A binder for this site on the DUF5678 domain-containing protein from Thermoplasmatales faces a mixed chemical problem. Aromatic and aliphatic side chains, which favor being covered, lie among carboxylates, hydroxyls and loop backbone, which need polar partners once water is pushed away. The binder here is a nanobody.

The target sequence is: MENVALPDDVINSFKKFKNNYEAANKMYSELKDHKGEYVAIDNGKVKGYTETYEDALEKYGNIEGVFIELITDENILWIL

The starting nanobody is: EVQLVESGGGLVQAGGSLRLSCVASGITLKSMFLAWYRQPPGNERDWVATINQVHIYYADSVKGRFTVSRDNAKNTLYLQMNSLEPEDTATYYCWDVLRDIWGQGTLVTVSS

In silico complex, binder last:
Amino acid sequence: MENVALPDDVINSFKKFKNNYEAANKMYSELKDHKGEYVAIDNGKVKGYTETYEDALEKYGNIEGVFIELITDENILWIL
Amino acid sequence: EVQLVESGGGLVQAGGSLRLSCVASGITLKSMFLAWYRQPPGNERDWVATINQVHIYYADSVKGRFTVSRDNAKNTLYLQMNSLEPEDTATYYCWDVLRDIWGQGTLVTVSS
């Protein structure tokens, strides 16, 4: 599968990020009610919503592997 | 279609600087987990740096000399390379770790 090396802490960060990204793909019914907001997802669950990306980074940016994304009609389909 | 296109490579003298760009299309950089790799002539690809939404990680060999940044409005990831040495000569690649998509690479040649 992967034949390039990454440091262990980078691999761990990626695994958390991927888990949160995949969890978002399963949350369409919840996320669709928050179009126009940014969602932050950690441990496979929504941590919160913010109006701007900068607010999301301020509130949730210290969470290793957090997934933050703008909720739009296009992004909901894209997350799949 | 998701694509990554690197640019900014060229010939530079030792001690010089270059800024590489990686322009993404088909996705937004805010949701990306991206890495810079390099392949010296005749050698394997070496990890240079990784950026996610929050943290930037650097290989020890480039810390203090290379800086990653991004411009979300231009959907572009940058690699600022300072204090270049001949050992930095390589083709530099941008890699979307989540989607396993590589750019075509941009060649950097550092002469003494």

Residues are numbered sequentially along each chain, without an antibody numbering scheme. All structures and binding outcomes described here are computed predictions, and none has been measured.

At the start, binder F33 in CDR1 lies against V10, S13, F14 and F17 on a target helix, and binder V97 and L98 in CDR3 cover the same helix around F14. Binder Y37, W47, W95 and W102 meet the target's N-terminal stretch, while CDR2 makes hydrogen bonds to target S13, E64 and the backbone of I68. Each step applies one or more substitutions to the template, meaning the best design so far, and is judged against it.

The first step, N52P, leaves the modelled interface about as good as before. Binder N52 in CDR2 hydrogen-bonds to target S13, whereas proline has no donor and only grazes that serine. Binder F33 loses target V10, and binder Q53 trades its hydrogen bond to the backbone of target I68 for one to target Y53. The bond to S13 appears dispensable, or at least easily offset. The template keeps asparagine.

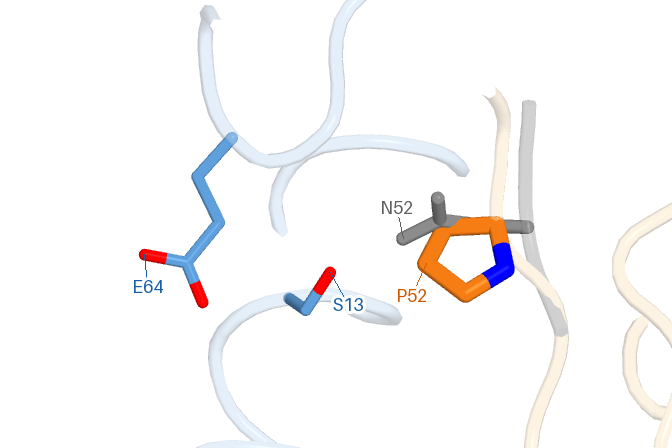
N52P is shown near target S13 and E64, with the old side chain in gray, the new one in orange and target residues in blue. Here and below, any dashes link polar atoms that lie close in one sampled model; only those that persist from model to model count as bonds in the text.

With Y57L, the modelled interface deteriorates. This CDR2 tyrosine rests on target V10 and hydrogen-bonds to target E64. Leucine could plausibly suit the valine but has nothing to offer a carboxylate, which suggests that the position needs a polar tip. The variant cannot be placed reliably on the target, so that reading is tentative, and the substitution is dropped.

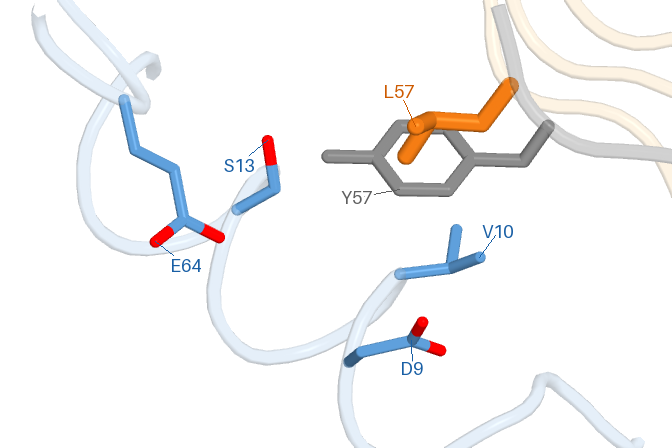
Y57L is shown with target D9, V10, S13 and E64.

S31A makes no appreciable difference to the modelled interface. Removing the hydroxyl from this CDR1 serine removes a hydrogen bond to target E69, and alanine finds no lasting partner. The bond may be worth little more than the bonds to water that it replaces. Serine stays.

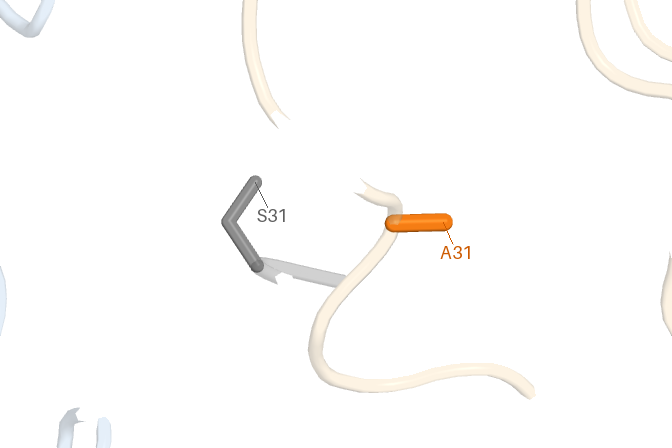
S31A is shown with the old binder laid onto the new pose and no target residue near enough to draw.

The modelled interface deteriorates under F33Y+L98K. In the template, binder F33 covers the target helix from V10 to F17, and binder L98 lies against target F14, K18 and Y21. Both substitutions bring polar groups to a largely hydrophobic surface, where shedding their water could be costly. No dependable pose emerges, and the loss cannot be assigned to either one. Neither is kept.

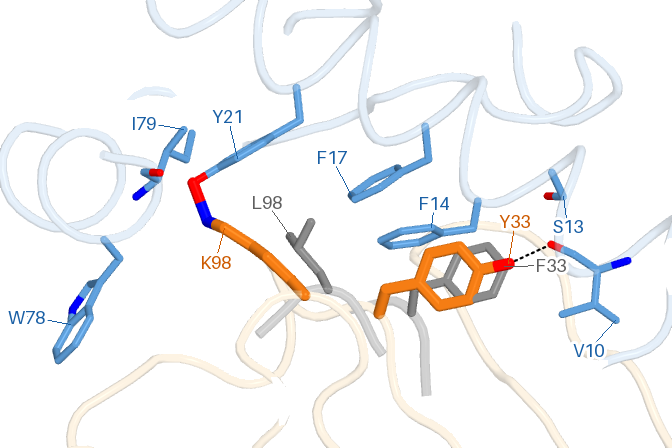
F33Y+L98K is shown with target V10, S13, F14, F17, Y21, W78 and I79.

Next comes T50F+L98I, and the modelled interface deteriorates. Binder T50 in CDR2 sits against target V10, where a phenyl ring may be too large. Isoleucine at binder position 98 stays hydrophobic but branches closer to the backbone, which may change its fit against target F14, K18 and Y21. The variant's placement is too uncertain to separate these possibilities, and the pair is set aside.

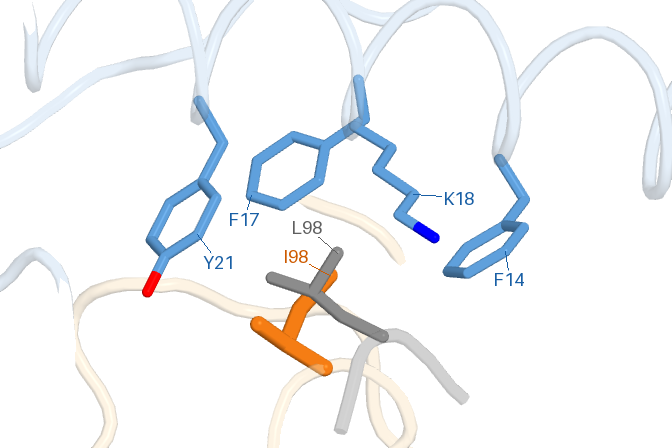
L98I is shown with target F14, F17, K18 and Y21.

After W95M, the modelled interface holds level. The CDR3 tryptophan leans on target V4, while methionine makes no persistent contact. Binder Y37 also loses its hold on target L6 and the backbone of A5, and binder F33 loses target V10. These contacts near the target's N-terminus seem to carry little weight, but nothing is gained by giving them up, so tryptophan remains.

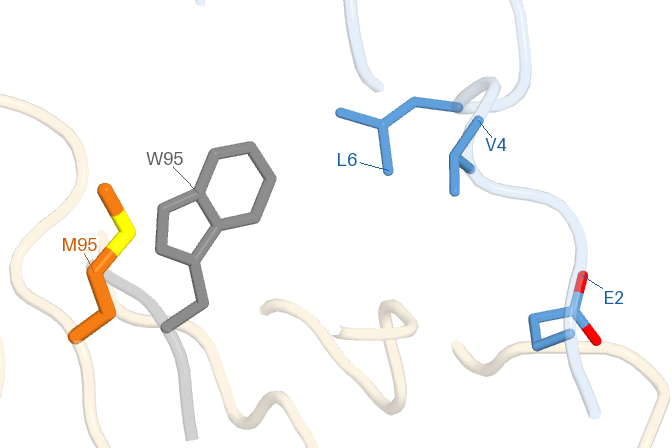
W95M is shown with target E2, V4 and L6.

With N52H, the modelled interface improves greatly. Histidine keeps the hydrogen bond that asparagine makes to target S13 and adds packing against target S13, F14 and F17. Binder V54 gains target L57, although binder W47 loses target L6 and binder L98 loses target K18. Asparagine, which bonds, and proline, which does not, perform alike here, so the likely advantage is the imidazole ring, a flat surface for the phenylalanines that can still satisfy a polar partner. N52H enters the template.

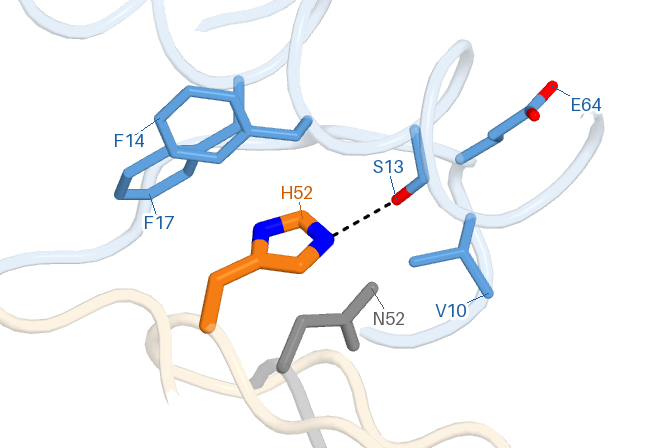
N52H is shown with target V10, S13, F14, F17 and E64.

K30Q leaves the modelled interface essentially unchanged. In the new template, binder K30 in CDR1 forms a salt bridge with target E69 and lies against target W78. Glutamine gives up the charge and settles on target Y53, while binder R70 gains a hydrogen bond to that tyrosine and binder L98 regains target K18. The exchange appears roughly even, and lysine is retained.

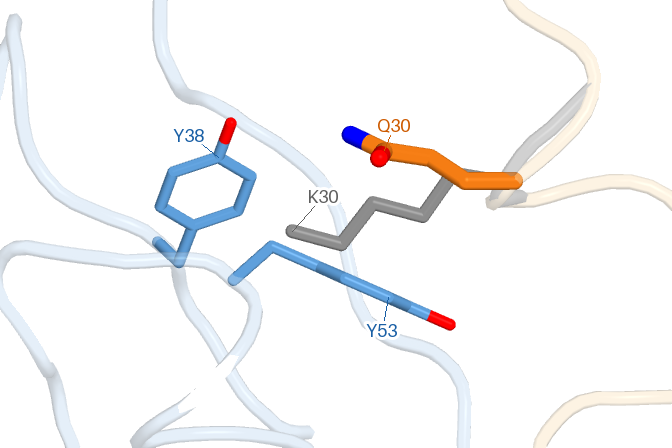
K30Q is shown near target Y38 and Y53, with the old binder laid onto the new pose.

S31T neither helps nor harms the modelled interface. Binder S31 touches target W78 in this template, and threonine, larger by a methyl group, merely brushes target I79 and L80. Contact with the target's C-terminal end seems to matter little at this position. The substitution is not carried forward.

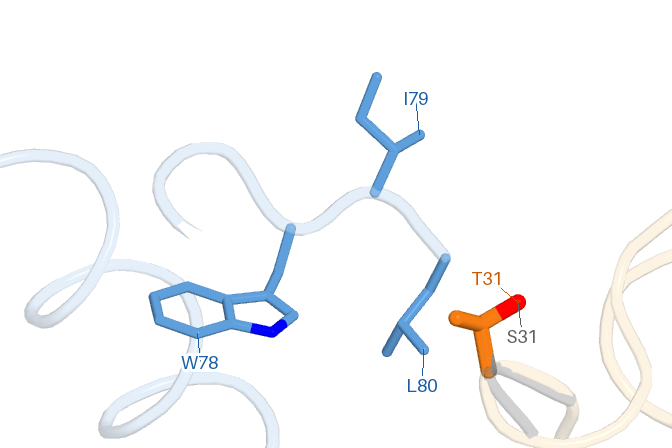
S31T is shown with target W78, I79 and L80.

Under S31N, the modelled interface stays about the same. Asparagine replaces the serine's contact with target W78 by a hydrogen bond to the backbone of target I68. Alanine, threonine and asparagine each match serine despite differing contacts, which points to a position tolerant of small side chains. The template keeps serine.

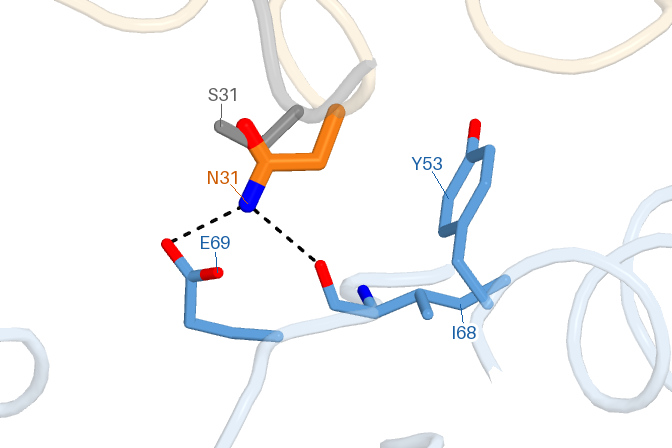
S31N is shown near target Y53, I68 and E69, with the old binder laid onto the new pose.

The modelled interface improves with T28L. Neither threonine nor leucine at this CDR1 position holds a stable contact with the target, so direct contacts do not explain the result. Elsewhere, binder M32 gains target F17, binder Q53 gains target G61, and binder R70 hydrogen-bonds to target Y53. Leucine may act indirectly by changing how the loop sits. T28L joins N52H in the template.

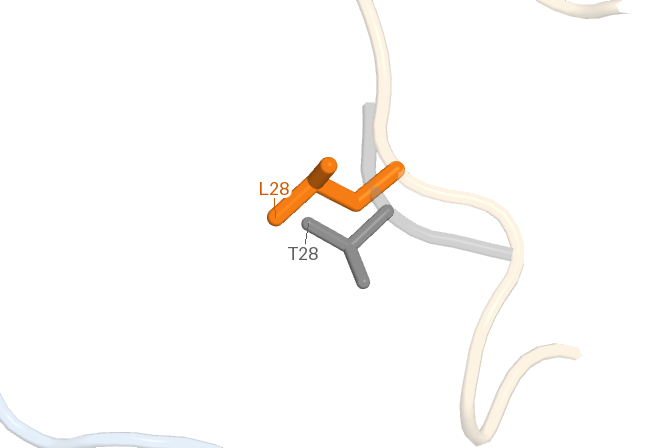
T28L is shown with the old binder laid onto the new pose and no target residue close enough to draw.

When K30Q is applied to this template, the modelled interface deteriorates. Binder K30 now hydrogen-bonds to target Y38 and lies against it. Glutamine keeps that bond but packs against target Y53 instead, also bonding to it through its own backbone. Meanwhile, the contacts of binder M32 with target F17 and of binder Q53 with target G61 disappear. Both arrive with T28L, so their loss may explain why a previously neutral substitution now has a cost. Lysine stays.

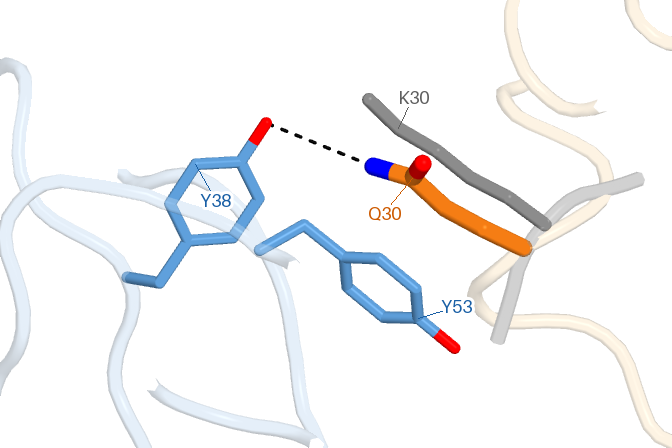
K30Q is shown with target Y38 and Y53.

With K30Q+Q53G, the modelled interface deteriorates sharply. Binder Q30 behaves as in the preceding step. Binder Q53 in CDR2 hydrogen-bonds to target Y53 and lies across target L57, G61 and V66, whereas glycine hardly reaches target Y53 and L57. Binder V54 and H55 lose their contacts with target N62 and binder M32 loses target F17, though binder W47 regains target L6. The drop exceeds that of K30Q alone, suggesting that glycine adds damage of its own. The pair is discarded.

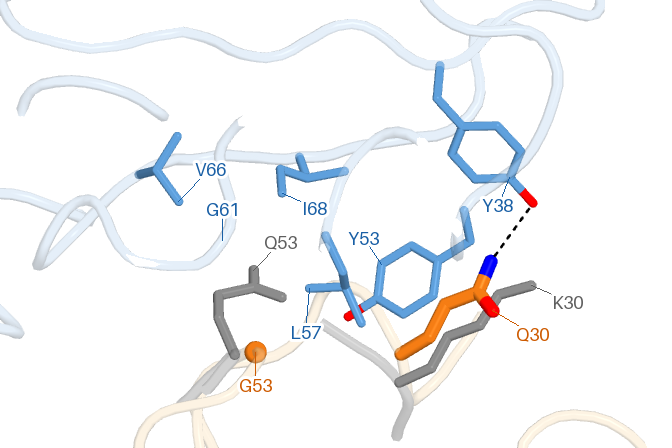
K30Q+Q53G is shown with target Y38, Y53, L57, G61, V66 and I68.

Q53G alone makes the modelled interface deteriorate, though less than the pair does. The glutamine's bond to target Y53 and its packing on target L57, G61 and V66 give way to marginal contact. Binder M32, V54 and R70 also lose target F17, N62 and Y53, respectively. Glycine probably leaves a gap and may loosen CDR2, so the template is left as it is.

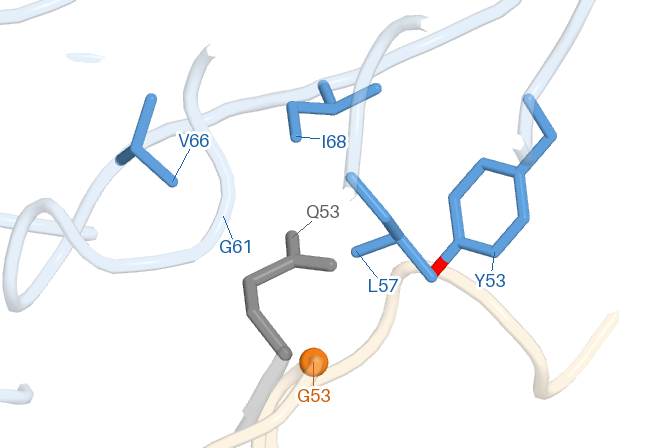
Q53G is shown with target Y53, L57, G61, V66 and I68.

Under H55I+Y57R, both in CDR2, the modelled interface improves. Binder H55 touches target N62 and bonds to its backbone, while isoleucine forgoes the bond and rests against target N62 and E64. Arginine keeps the tyrosine's contact with target V10 and replaces its hydrogen bond to target E64 with salt bridges to target D9 and E64. The backbone of binder S31 also gains a bond to target Y53, and binder H52 gains target V66. An aliphatic stem with a cationic tip suits a valine flanked by acids, consistent with the poor showing of leucine at position 57. Neither substitution is tested alone, however, so the credit belongs to the pair, and both enter the template.

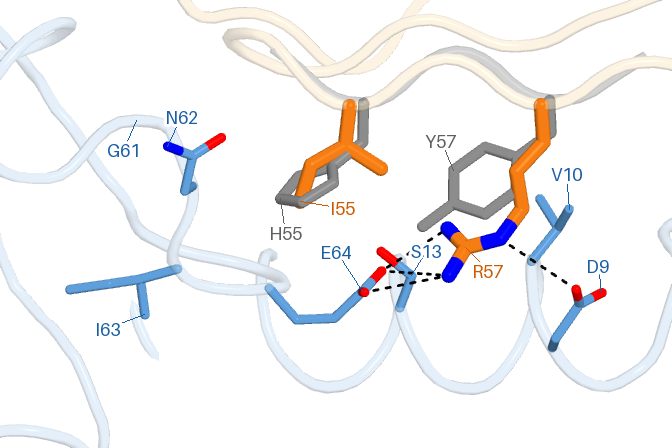
H55I+Y57R is shown with target D9, V10, S13, G61, N62, I63 and E64.

On this template, Q53G causes the modelled interface to deteriorate severely. Binder Q53 here bonds to target Y53 and the backbone of V66 while fitting among target L57, G61, V66 and I68. With glycine the pose shifts, and the residue only skims target F17. Binder K30 leaves target Y38 and Y53 for N75, and binder S31 loses its bond to target Y53. New contacts of binder F33 with target L6 and of binder H52 with target S13 do not compensate. The glutamine appears to help set the binder's orientation, and it is retained.

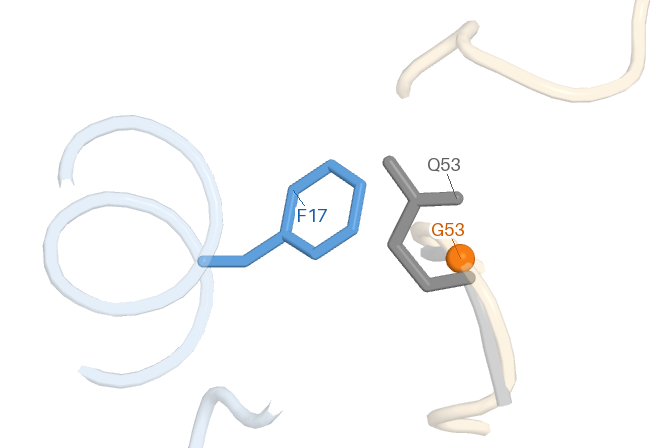
Q53G is shown near target F17, with the old binder laid onto the new pose.

The best design overall carries T28L+N52H+H55I+Y57R. Its modelled interface is greatly improved over the start and is predicted with confidence.

Its sequence is: EVQLVESGGGLVQAGGSLRLSCVASGILLKSMFLAWYRQPPGNERDWVATIHQVIIRYADSVKGRFTVSRDNAKNTLYLQMNSLEPEDTATYYCWDVLRDIWGQGTLVTVSS

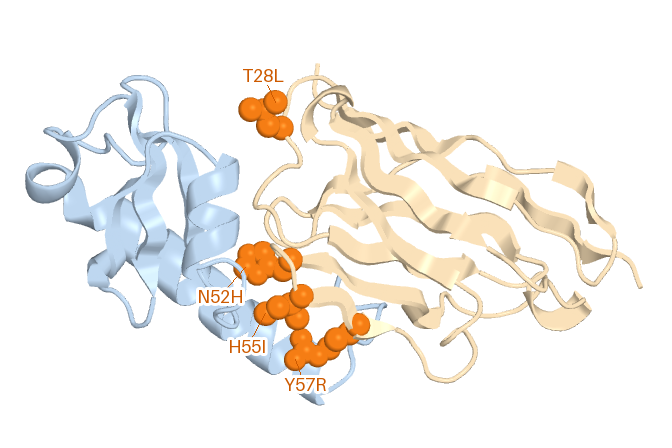
The whole final complex is shown with the target in pale blue, the binder in pale orange and the side chains that differ from the start as orange spheres.

The predictions favor a binder whose CDR2 combines packing with polar bonding. At binder position 52 they favor histidine, the largest single gain, which in the final complex lies against target F17, G65 and V66 and bonds to the backbone of V66. Binder position 53 benefits from the reach of glutamine, linking target Y53 to the loop around G61 and V66. Isoleucine at 55 and arginine at 57 are favored together, the former against target N62 and E64 and the latter between target D9 and E64. In CDR1, leucine at 28 is favored, and alongside it lysine at 30 against target Y38. Binder F33, T50 and L98 cover the target helix and are best left in place, although the evidence comes only from paired substitutions. Binder position 31 accepts several small residues, and position 95 tolerates methionine in the starting design.

The predictions disfavor glycine at binder position 53, leucine at 57, glutamine at 30 once L28 is present, and the pairs F33Y+L98K and T50F+L98I. What they favor overall is close, mostly nonpolar cover for the target's helix, bordered by side chains that both pack against the surface and answer its acids, tyrosines and exposed backbone.